The binding site on this barstar (barnase inhibitor) domain-containing protein from Lactiplantibacillus poses a mixed chemical problem. Its helices display acidic side chains among aromatic and aliphatic ones, so a binder must cover hydrophobic surface without stranding carboxylates that give up their water. The binder here is a 125-residue nanobody, and both chains are numbered sequentially, with no antibody scheme. All structures and effects described are computed predictions, and none has been checked by experiment.

Target: MKKNTISYVDKVELVSLKERLNDLNYFVVTIPGKKICTFRQYLNFMGKKFKMPDYAGFAAYSDWMTDLSWIPNQKIAVIINEYGRFMNKKPKLKSLIMDSFEDDILPFWEKDVVQFMVGGKPRIFEVYIVK

Starting nanobody: DVQLVESGGGSVQAGGSLRLSCAASGKTYGLLKMGWFRQAPGKEREGVAAGGTASGNTYYADSVKGRFTVSLDNAENTVYLQMNSLKPEDTALYYCAALNFGPRDDGSGRSYIYWGQGTQVTVSS

Predicted complex (target, then binder):
């Protein structure tokens, strides 16, 4: 099975999920889906939460999401609350974001990092979708 | 699709220098990282040096730190490897590589790594 996945979680399980992630020393970013309506809002939110030096565009965001050298945690989780409201009027851009996690970011940290990033170590990177 | 064209390999005596270059062309708008790998006969391919196209961060194998410098020219989509103080153990086929988050045309290209043909570097004692 793939180690780095996108998973669905019921809202009633969210408290126990966050407690488990904290106990396991995850770096956790919680996206308030109902407050993120535009691509710019997404990039600004993620850039600030991940403390990226530059998040003006998707290329910079993508490069930094596959670097994260300033974040020491071996395990990373992104939680998307109110997923139905998250970017709901921008479905192509919502798909771009989710495809980037599924096809680019998660596989990079699972395996590609050791091939391309010298001295790079795999990380656990999980995405949780909450409705 | 991305094409990588390498140049600059050759033979040199220990202590000498070489400069490799690699130009990327094609659908380069998703080009995220570029770098250099090498493979000596009978050994596995290993990373040498790489850099992020947007971040400008560079990464080096411990064996080459202080001797090799990777640099990127984003305007030309070109990565360079300046190799100084070369040692016989640096002898290898050097490959340019690019990590691209471009179009997923072939169904496998979500985090696709493109490779050049390789250029031989030979360091004699």
């Amino acid at each position: 099975m793939k180690k780095n996945t996108i998973s669905y979680v019921d809202k009633v399980e969210l408290v126990s999920l966050k407690e488990r992630l904290n106990d396991l020393n995850y770096f956790v970013v919680t996206i308030p889906g109902k407050k993120i309506c535009t691509f710019r809002q997404y990039l600004n939110f993620m850039g600030k939460k991940f403390k990226m030096p530059d998040y003006a565009g998707f290329a910079a965001y993508s490069d930094w999401m596959t670097d994260l050298s300033w974040i020491p945690n071996q395990k990373i989780a992104v939680i998307i609350n109110e997923y139905g409201r998250f970017m709901n009027k921008k479905p192509k851009l919502k798909s771009l974001i989710m495809d980037s996690f599924e096809d680019d970011i998660l596989p990079f940290w699972e395996k590609d990092v050791v091939q391309f990033m010298v001295g790079g170590k795999p990380r656990i990177f999980e995405v949780y979708i909450v409705k | 699709d991305v094409q990588l064209v390498e140049s600059g390999g050759g033979s040199v005596q220990a202590g000498g220098s070489l400069r490799l270059s690699c130009a990327a062309s094609g659908k380069t708008y998703g080009l995220l990282k570029m770098g250099w790998f090498r493979q000596a006969p009978g050994k596995e391919r290993e990373g040498v040096a790489a850099g992020g196209t947007a971040s400008g961060n560079t990464y080096y194998a411990d064996s080459v730190k202080g001797r090799f410098t990777v640099s990127l020219d984003n305007a030309e989509n070109t990565v360079y490897l300046q190799m100084n103080s070369l040692k016989p153990e640096d002898t290898a086929l050097y490959y340019c590589a690019a990590l691209n988050f471009g179009p997923r045309d072939d169904g496998s290209g979500r985090s696709y790594i493109y490779w050049g043909q390789g250029t031989q570097v030979t360091v004699s004692s």

Each round alters the template, meaning the best design so far, which at first is the starting nanobody.

## Round 1: position 57

The first substitution is N to R at position 57, in CDR2, where asparagine rests against the target's W64 and hydrogen-bonds to its D67. The change is predicted to boost binding, and the variant becomes the template. Arginine stays against W64, forms a salt bridge with D67 and hydrogen-bonds to the target's S69. A longer polar side chain probably suits this spot, and its charge may help.

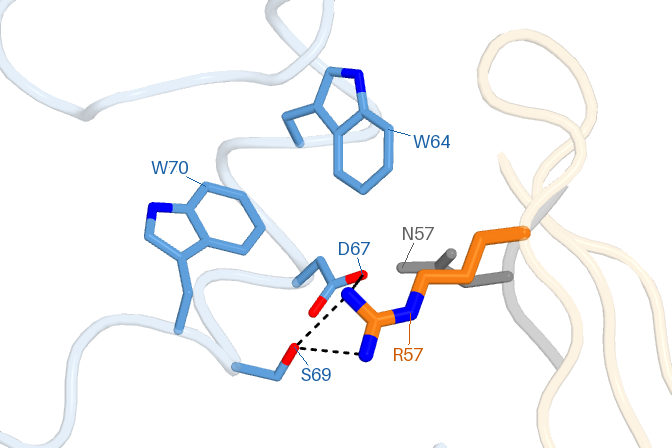
N to R at position 57, with the old side chain gray, the new one orange and the target's W64, D67, S69 and W70 blue. In every panel, a dashed line is a polar contact in that particular model; the discussion ignores those that don't recur across predictions.

## Round 2: position 110

In CDR3, R to H at position 110 replaces an arginine that only grazes the target's D103 and D104. The modelled interaction is essentially unchanged, so the template stands. Histidine lies against D103, but this position appears to contribute little with either residue.

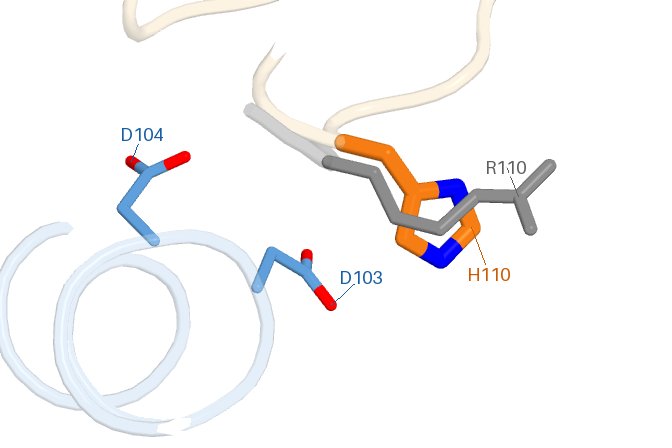
R to H at position 110, with the target's D103 and D104.

## Round 3: positions 33, 53 and 57

This round combines K to R at position 33, T to R at 53 and R to Q at 57. In CDR1, K33 forms a salt bridge with the target's D63, hydrogen-bonds to T66 and touches F116 and M117. The binder's T53 brushes D63, while its R57 engages W64, D67 and S69.

The variant scores far below the template, and the model finds no reliable way to place it. Bulky arginines may crowd the area around D63, but no single substitution can be blamed.

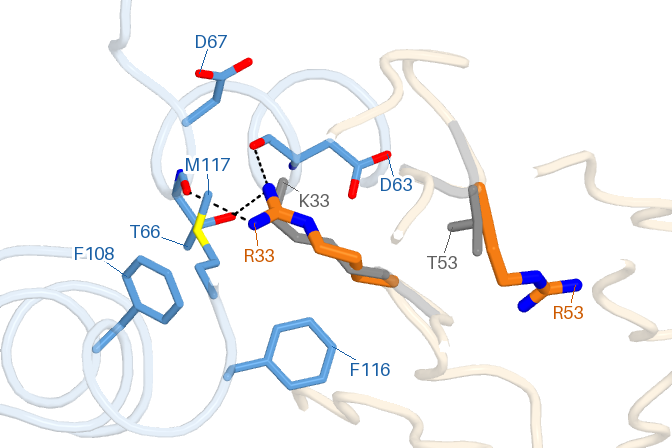
K to R at position 33 and T to R at 53, with target residues including D63, T66 and F116.

## Round 4: positions 54, 101 and 110

The substitutions are A to S at position 54, F to W at 101 and R to K at 110. The alanine touches the target's A59 and A60, and its backbone hydrogen-bonds to D63. The phenylalanine lies on T66 and D104, and the arginine skims D103 and D104.

Together they are predicted to diminish binding. Serine keeps the backbone bond but loses A59, tryptophan trades T66 for the target's S62 and S100, and lysine hardly reaches D104. The binder's R104 gains a salt bridge to the target's D104, while the binder's S111 loses a hydrogen bond to D112. The altered packing may cost more than the new ion pair returns.

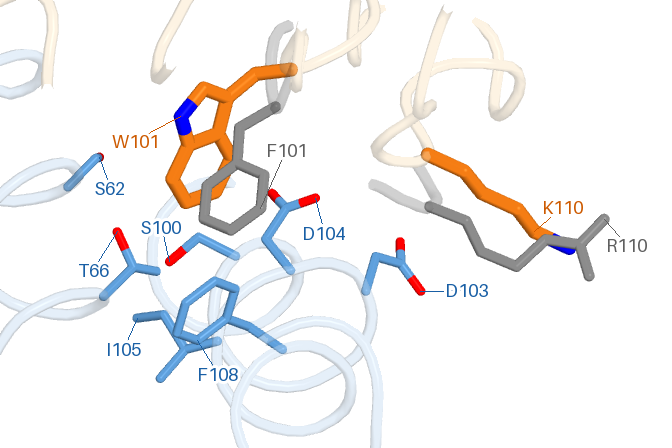
F to W at position 101 and R to K at 110, with target residues including S62, T66 and D104.

## Round 5: positions 34, 57 and 113

Here M to I at position 34 accompanies R to A at 57 and I to K at 113. The methionine is marginally in contact with the target's F116, the isoleucine packs against that ring, and the arginine spans W64, D67 and S69.

By the model, this variant is much less likely to bind, and its position on the target is uncertain. Shortening residue 57 and putting a charge beside F116 are both plausible causes.

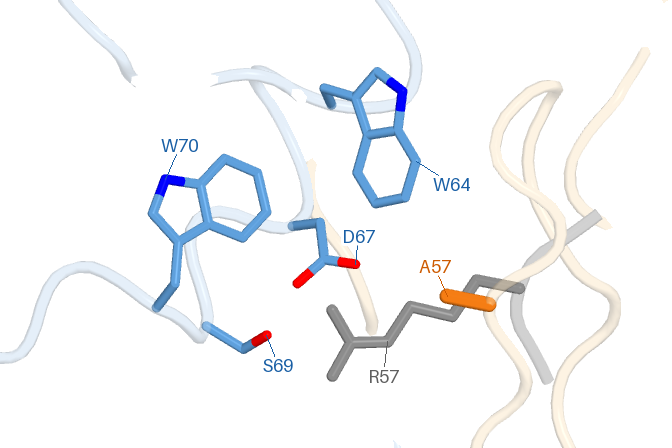
R to A at position 57, laid onto the template's pose, with the target's W64, D67, S69 and W70.

## Round 6: position 55

S to P at position 55 alters a CDR2 serine that touches the target's W64 and hydrogen-bonds to D63 through both backbone and side chain. The modelled interaction gets far weaker, with no dependable pose. Proline has no backbone NH to offer D63 and restricts the loop's shape, either of which could explain the loss.

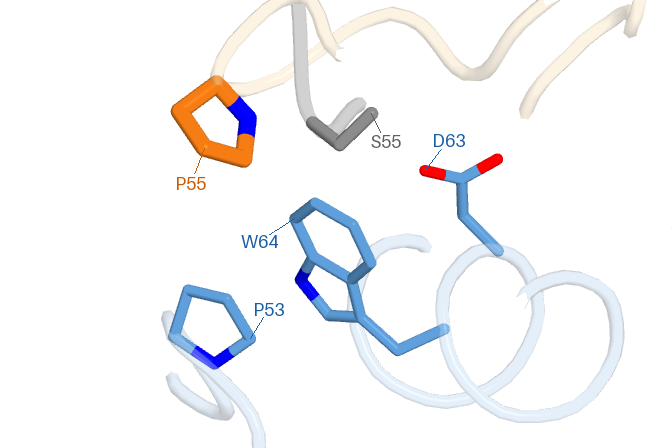
S to P at position 55, with the target's P53, D63 and W64.

## Round 7: position 52

G to R at position 52 changes a CDR2 glycine that lies just within reach of the target's D63. The substitution is predicted to diminish binding sharply, and no credible complex emerges. Although arginine complements aspartate in charge, there is probably no room for it here.

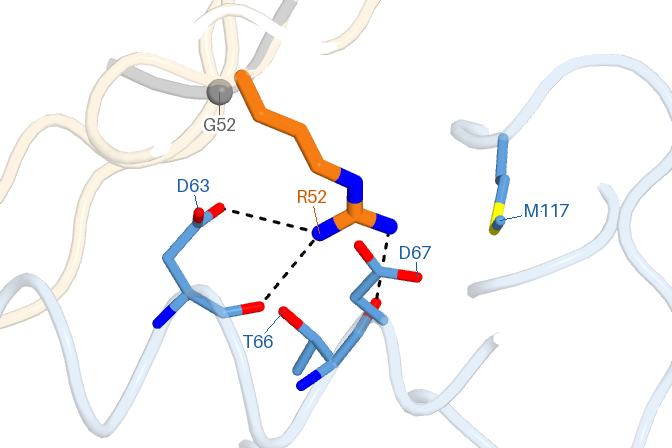
G to R at position 52, with the target's D63, T66, D67 and M117.

## Round 8: position 55

With S to Y at position 55, the residue replaced is again the serine that bonds to the target's D63 and touches W64. The variant scores below the template.

Tyrosine packs against the target's D54, A60 and W64 and hydrogen-bonds to D54, but makes neither bond to D63. The binder's neighbouring A54 also loses its backbone bond to D63 and its contact with A60. The large ring seems to gain surface by pulling the loop off D63.

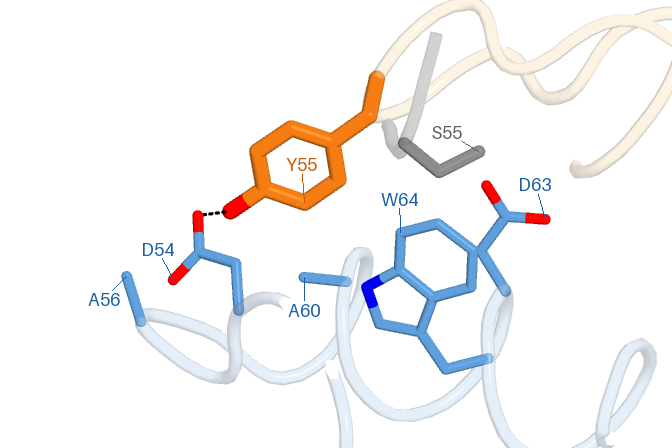
S to Y at position 55, with target residues including D54, A60, D63 and W64.

## Round 9: position 57

R to I at position 57 replaces the arginine that contacts the target's W64, D67 and S69. The model rates the variant far less likely to bind and cannot settle on a pose. A branched hydrocarbon is probably ill suited to a partly polar site beside a carboxylate.

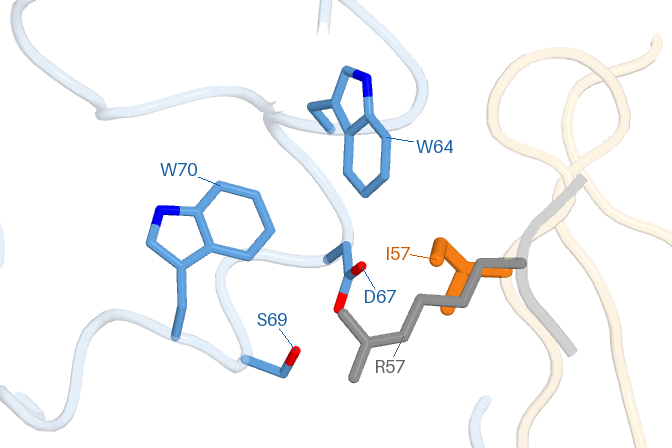
R to I at position 57, with the target's W64, D67, S69 and W70.

## Round 10: positions 32, 53, 103 and 108

The substitutions are L to N at position 32, T to V at 53, P to L at 103 and S to E at 108. The leucine, in CDR1, lies against the target's S62, D63 and T66, and the threonine lightly touches D63. Neither CDR3 residue has a lasting contact.

The modelled interaction gets stronger, and all four pass into the template. The binder's N32 hydrogen-bonds to T66 and its V53 backbone to D63, although its A54 loses contact with A60. L103 and E108 make no stable contact with the target. Better polar pairing may explain the gain, but the individual contributions are unresolved.

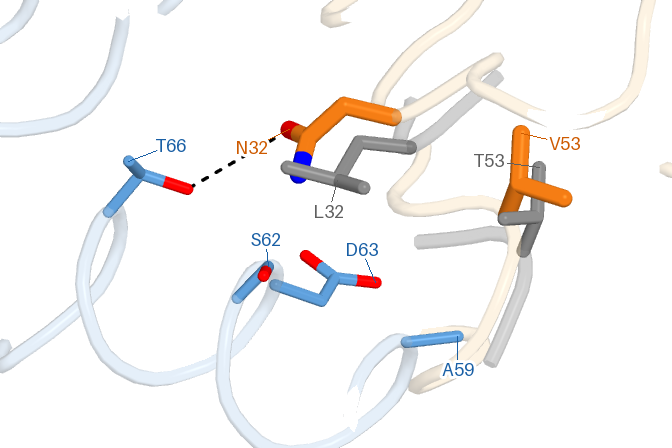
L to N at position 32 and T to V at 53, with the target's A59, S62, D63 and T66.

## Round 11: positions 55, 101 and 111

This variant carries S to G at position 55, F to Y at 101 and S to T at 111. The binder's S55 bonds to the target's D63 and touches W64, its F101 covers S62, T66 and D104, and its S111 hydrogen-bonds to the backbone of D103.

It scores far below the template and has no trustworthy pose. Each change is chemically modest, but together they may loosen CDR2 and crowd CDR3.

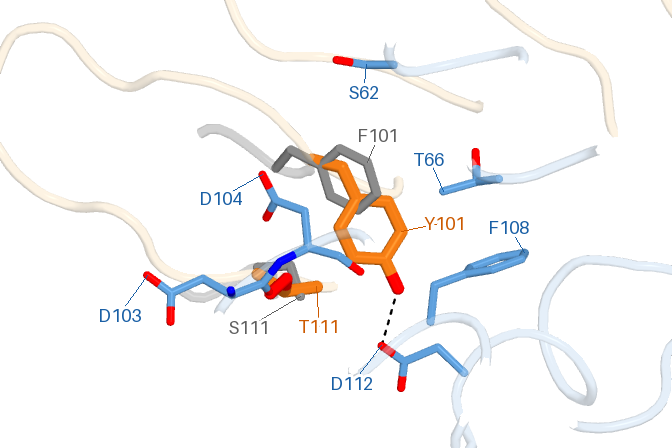
F to Y at position 101 and S to T at 111, with target residues including T66, D103 and D104.

## Round 12: positions 55, 57 and 100

S to N at position 55 is joined by R to Q at 57 and N to Y at 100. The serine engages the target's D63 and W64, and the arginine W64, D67 and S69. The CDR3 asparagine has no persistent target contact.

The set is predicted to boost binding greatly, giving a new template. N55 keeps the backbone bond to D63 and packs against D63 and W64, Q57 retains only W64, and Y100 makes no regular contact. Elsewhere in the binder, N32 now bonds to D63, Y59 reaches V118, and K33 exchanges its D63 salt bridge for a bond to the T66 backbone.

The loops may be seating better as a whole, though the contacts do not account for so large a gain. Evidently this design can do without the salt bridges from positions 33 and 57.

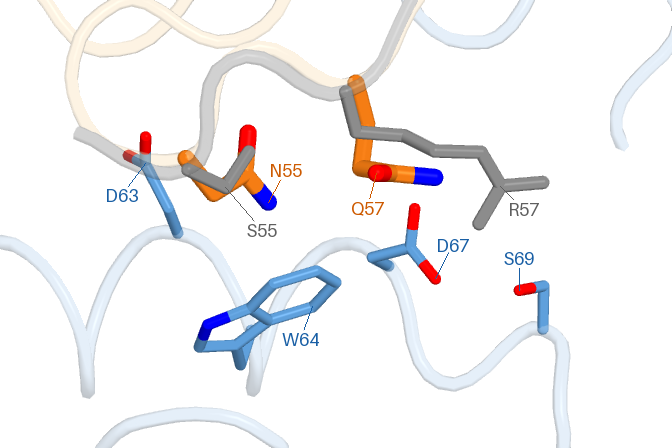
S to N at position 55 and R to Q at 57, with the target's D63, W64, D67 and S69.

## Round 13: positions 32, 50, 54 and 101

The changes are N to S at position 32, A to S at 50, A to V at 54 and F to I at 101. The binder's N32 bonds to the target's D63, A50 touches F116, A54 meets A59 and D63, and F101 lies across T66, D104 and F108.

The modelled interaction becomes much weaker. S32 and V54 preserve the bonds to D63, but S50 only skirts F116, and I101 keeps just D104. The binder's Y59, L99 and S111 also lose contacts with V118, D112 and the D103 backbone, respectively. Reduced packing on the target's aromatic residues is a likely contributor.

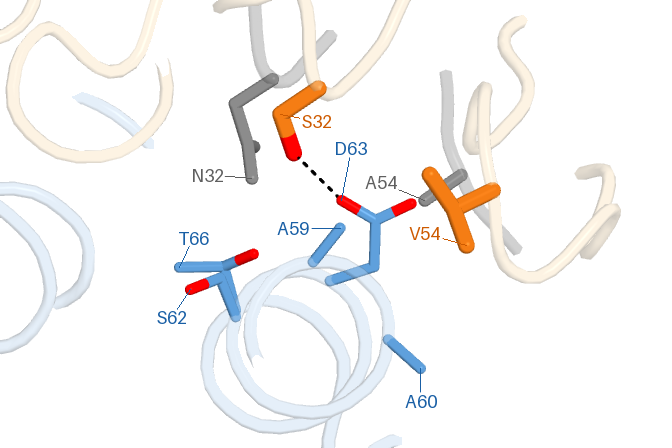
A to V at position 54 and N to S at 32, with target residues including A59, A60 and D63.

## Round 14: position 112

Y to S at position 112 replaces a CDR3 tyrosine that has no sustained contact with the target. By the model, the variant is less likely to bind.

Serine makes no such contact either. However, the binder's S111 loses its hydrogen bond to the target's D112 and gains one to the D103 backbone, while the binder's L103 meets the target's L96. The tyrosine may therefore act indirectly, by shaping CDR3.

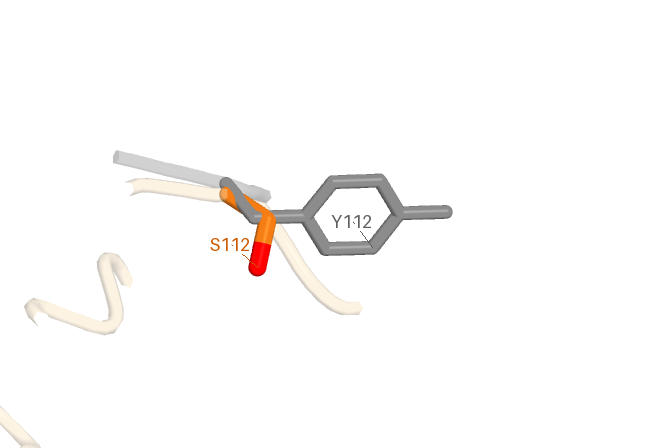
Y to S at position 112, with no target residue near enough to draw.

## Round 15: positions 32, 55 and 57

N to L at position 32, N to S at 55 and Q to N at 57 each restore a starting residue. In the template, N32 bonds to the target's D63, N55 contacts D63 and W64, and Q57 rests on W64. The variant scores far below the template.

L32 touches S62 and D63 without a hydrogen bond, S55 keeps the backbone bond to D63, and N57 bonds to D67 but leaves W64. The binder's K33 regains its D63 salt bridge, while its Y59 and L99 lose V118 and D112. Since Y100 is still present, the three amide residues appear to matter as a group.

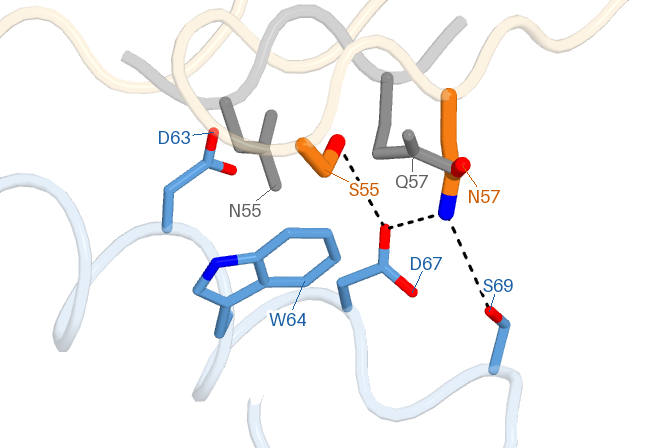
N to S at position 55 and Q to N at 57, with the target's D63, W64, D67 and S69.

## Round 16: position 98

A to R at position 98 changes a CDR3 alanine in glancing contact with the target's F116. It is predicted to diminish binding severely, leaving no well-defined complex. The binder's adjacent A97 and L99 both pack against F116, and a long, charged side chain probably disrupts that arrangement.

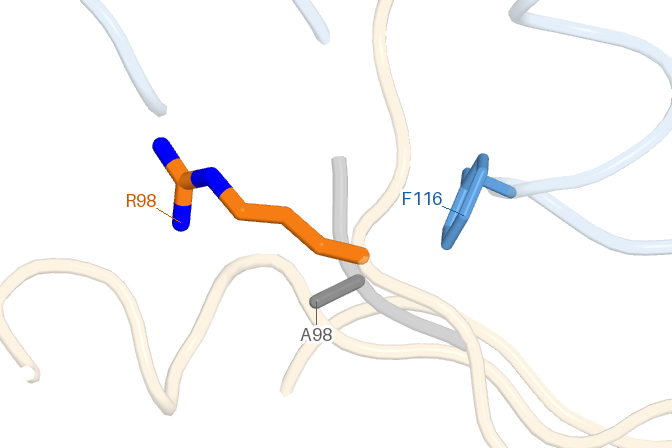
A to R at position 98, laid onto the template's pose, with the target's F116.

## What the target asks of a binder

The best design is the round 12 template, which scores far above the start and has a confidently modelled interface. It differs from the starting nanobody at N32, V53, N55, Q57, Y100, L103 and E108.

Final nanobody: DVQLVESGGGSVQAGGSLRLSCAASGKTYGLNKMGWFRQAPGKEREGVAAGGVANGQTYYADSVKGRFTVSLDNAENTVYLQMNSLKPEDTALYYCAALYFGLRDDGEGRSYIYWGQGTQVTVSS

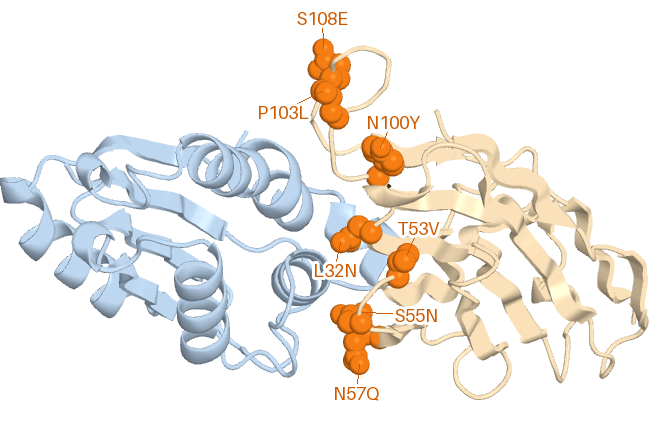
The final complex, with the target pale blue, the binder pale orange and the side chains that differ from the start as orange spheres.

The predictions favor a binder that holds two neighbouring patches. Around the target's D63 and W64, they favor neutral hydrogen bonding and close fit: glycine at binder position 52, backbone bonds from 54 and 55, and, as a set, the amides N32, N55 and Q57. The binder's K33 bonds to T66, and its Y59 bonds to D67 while covering M117 and V118.

Around the target's F108 and F116, the favored designs keep nonpolar side chains at the binder's F37, A50, A97, L99, F101 and I113, although none of these is varied alone. The binder's S111 ties CDR3 to the target's D103 and D112, perhaps supported by the tyrosine that follows it.

The predictions disfavor arginine at binder positions 52 and 98, proline or tyrosine at 55, isoleucine at 57 and serine at 112. Acidic as this surface is, they favor well-fitted hydrogen bonds and packing over the mere addition of positive charge.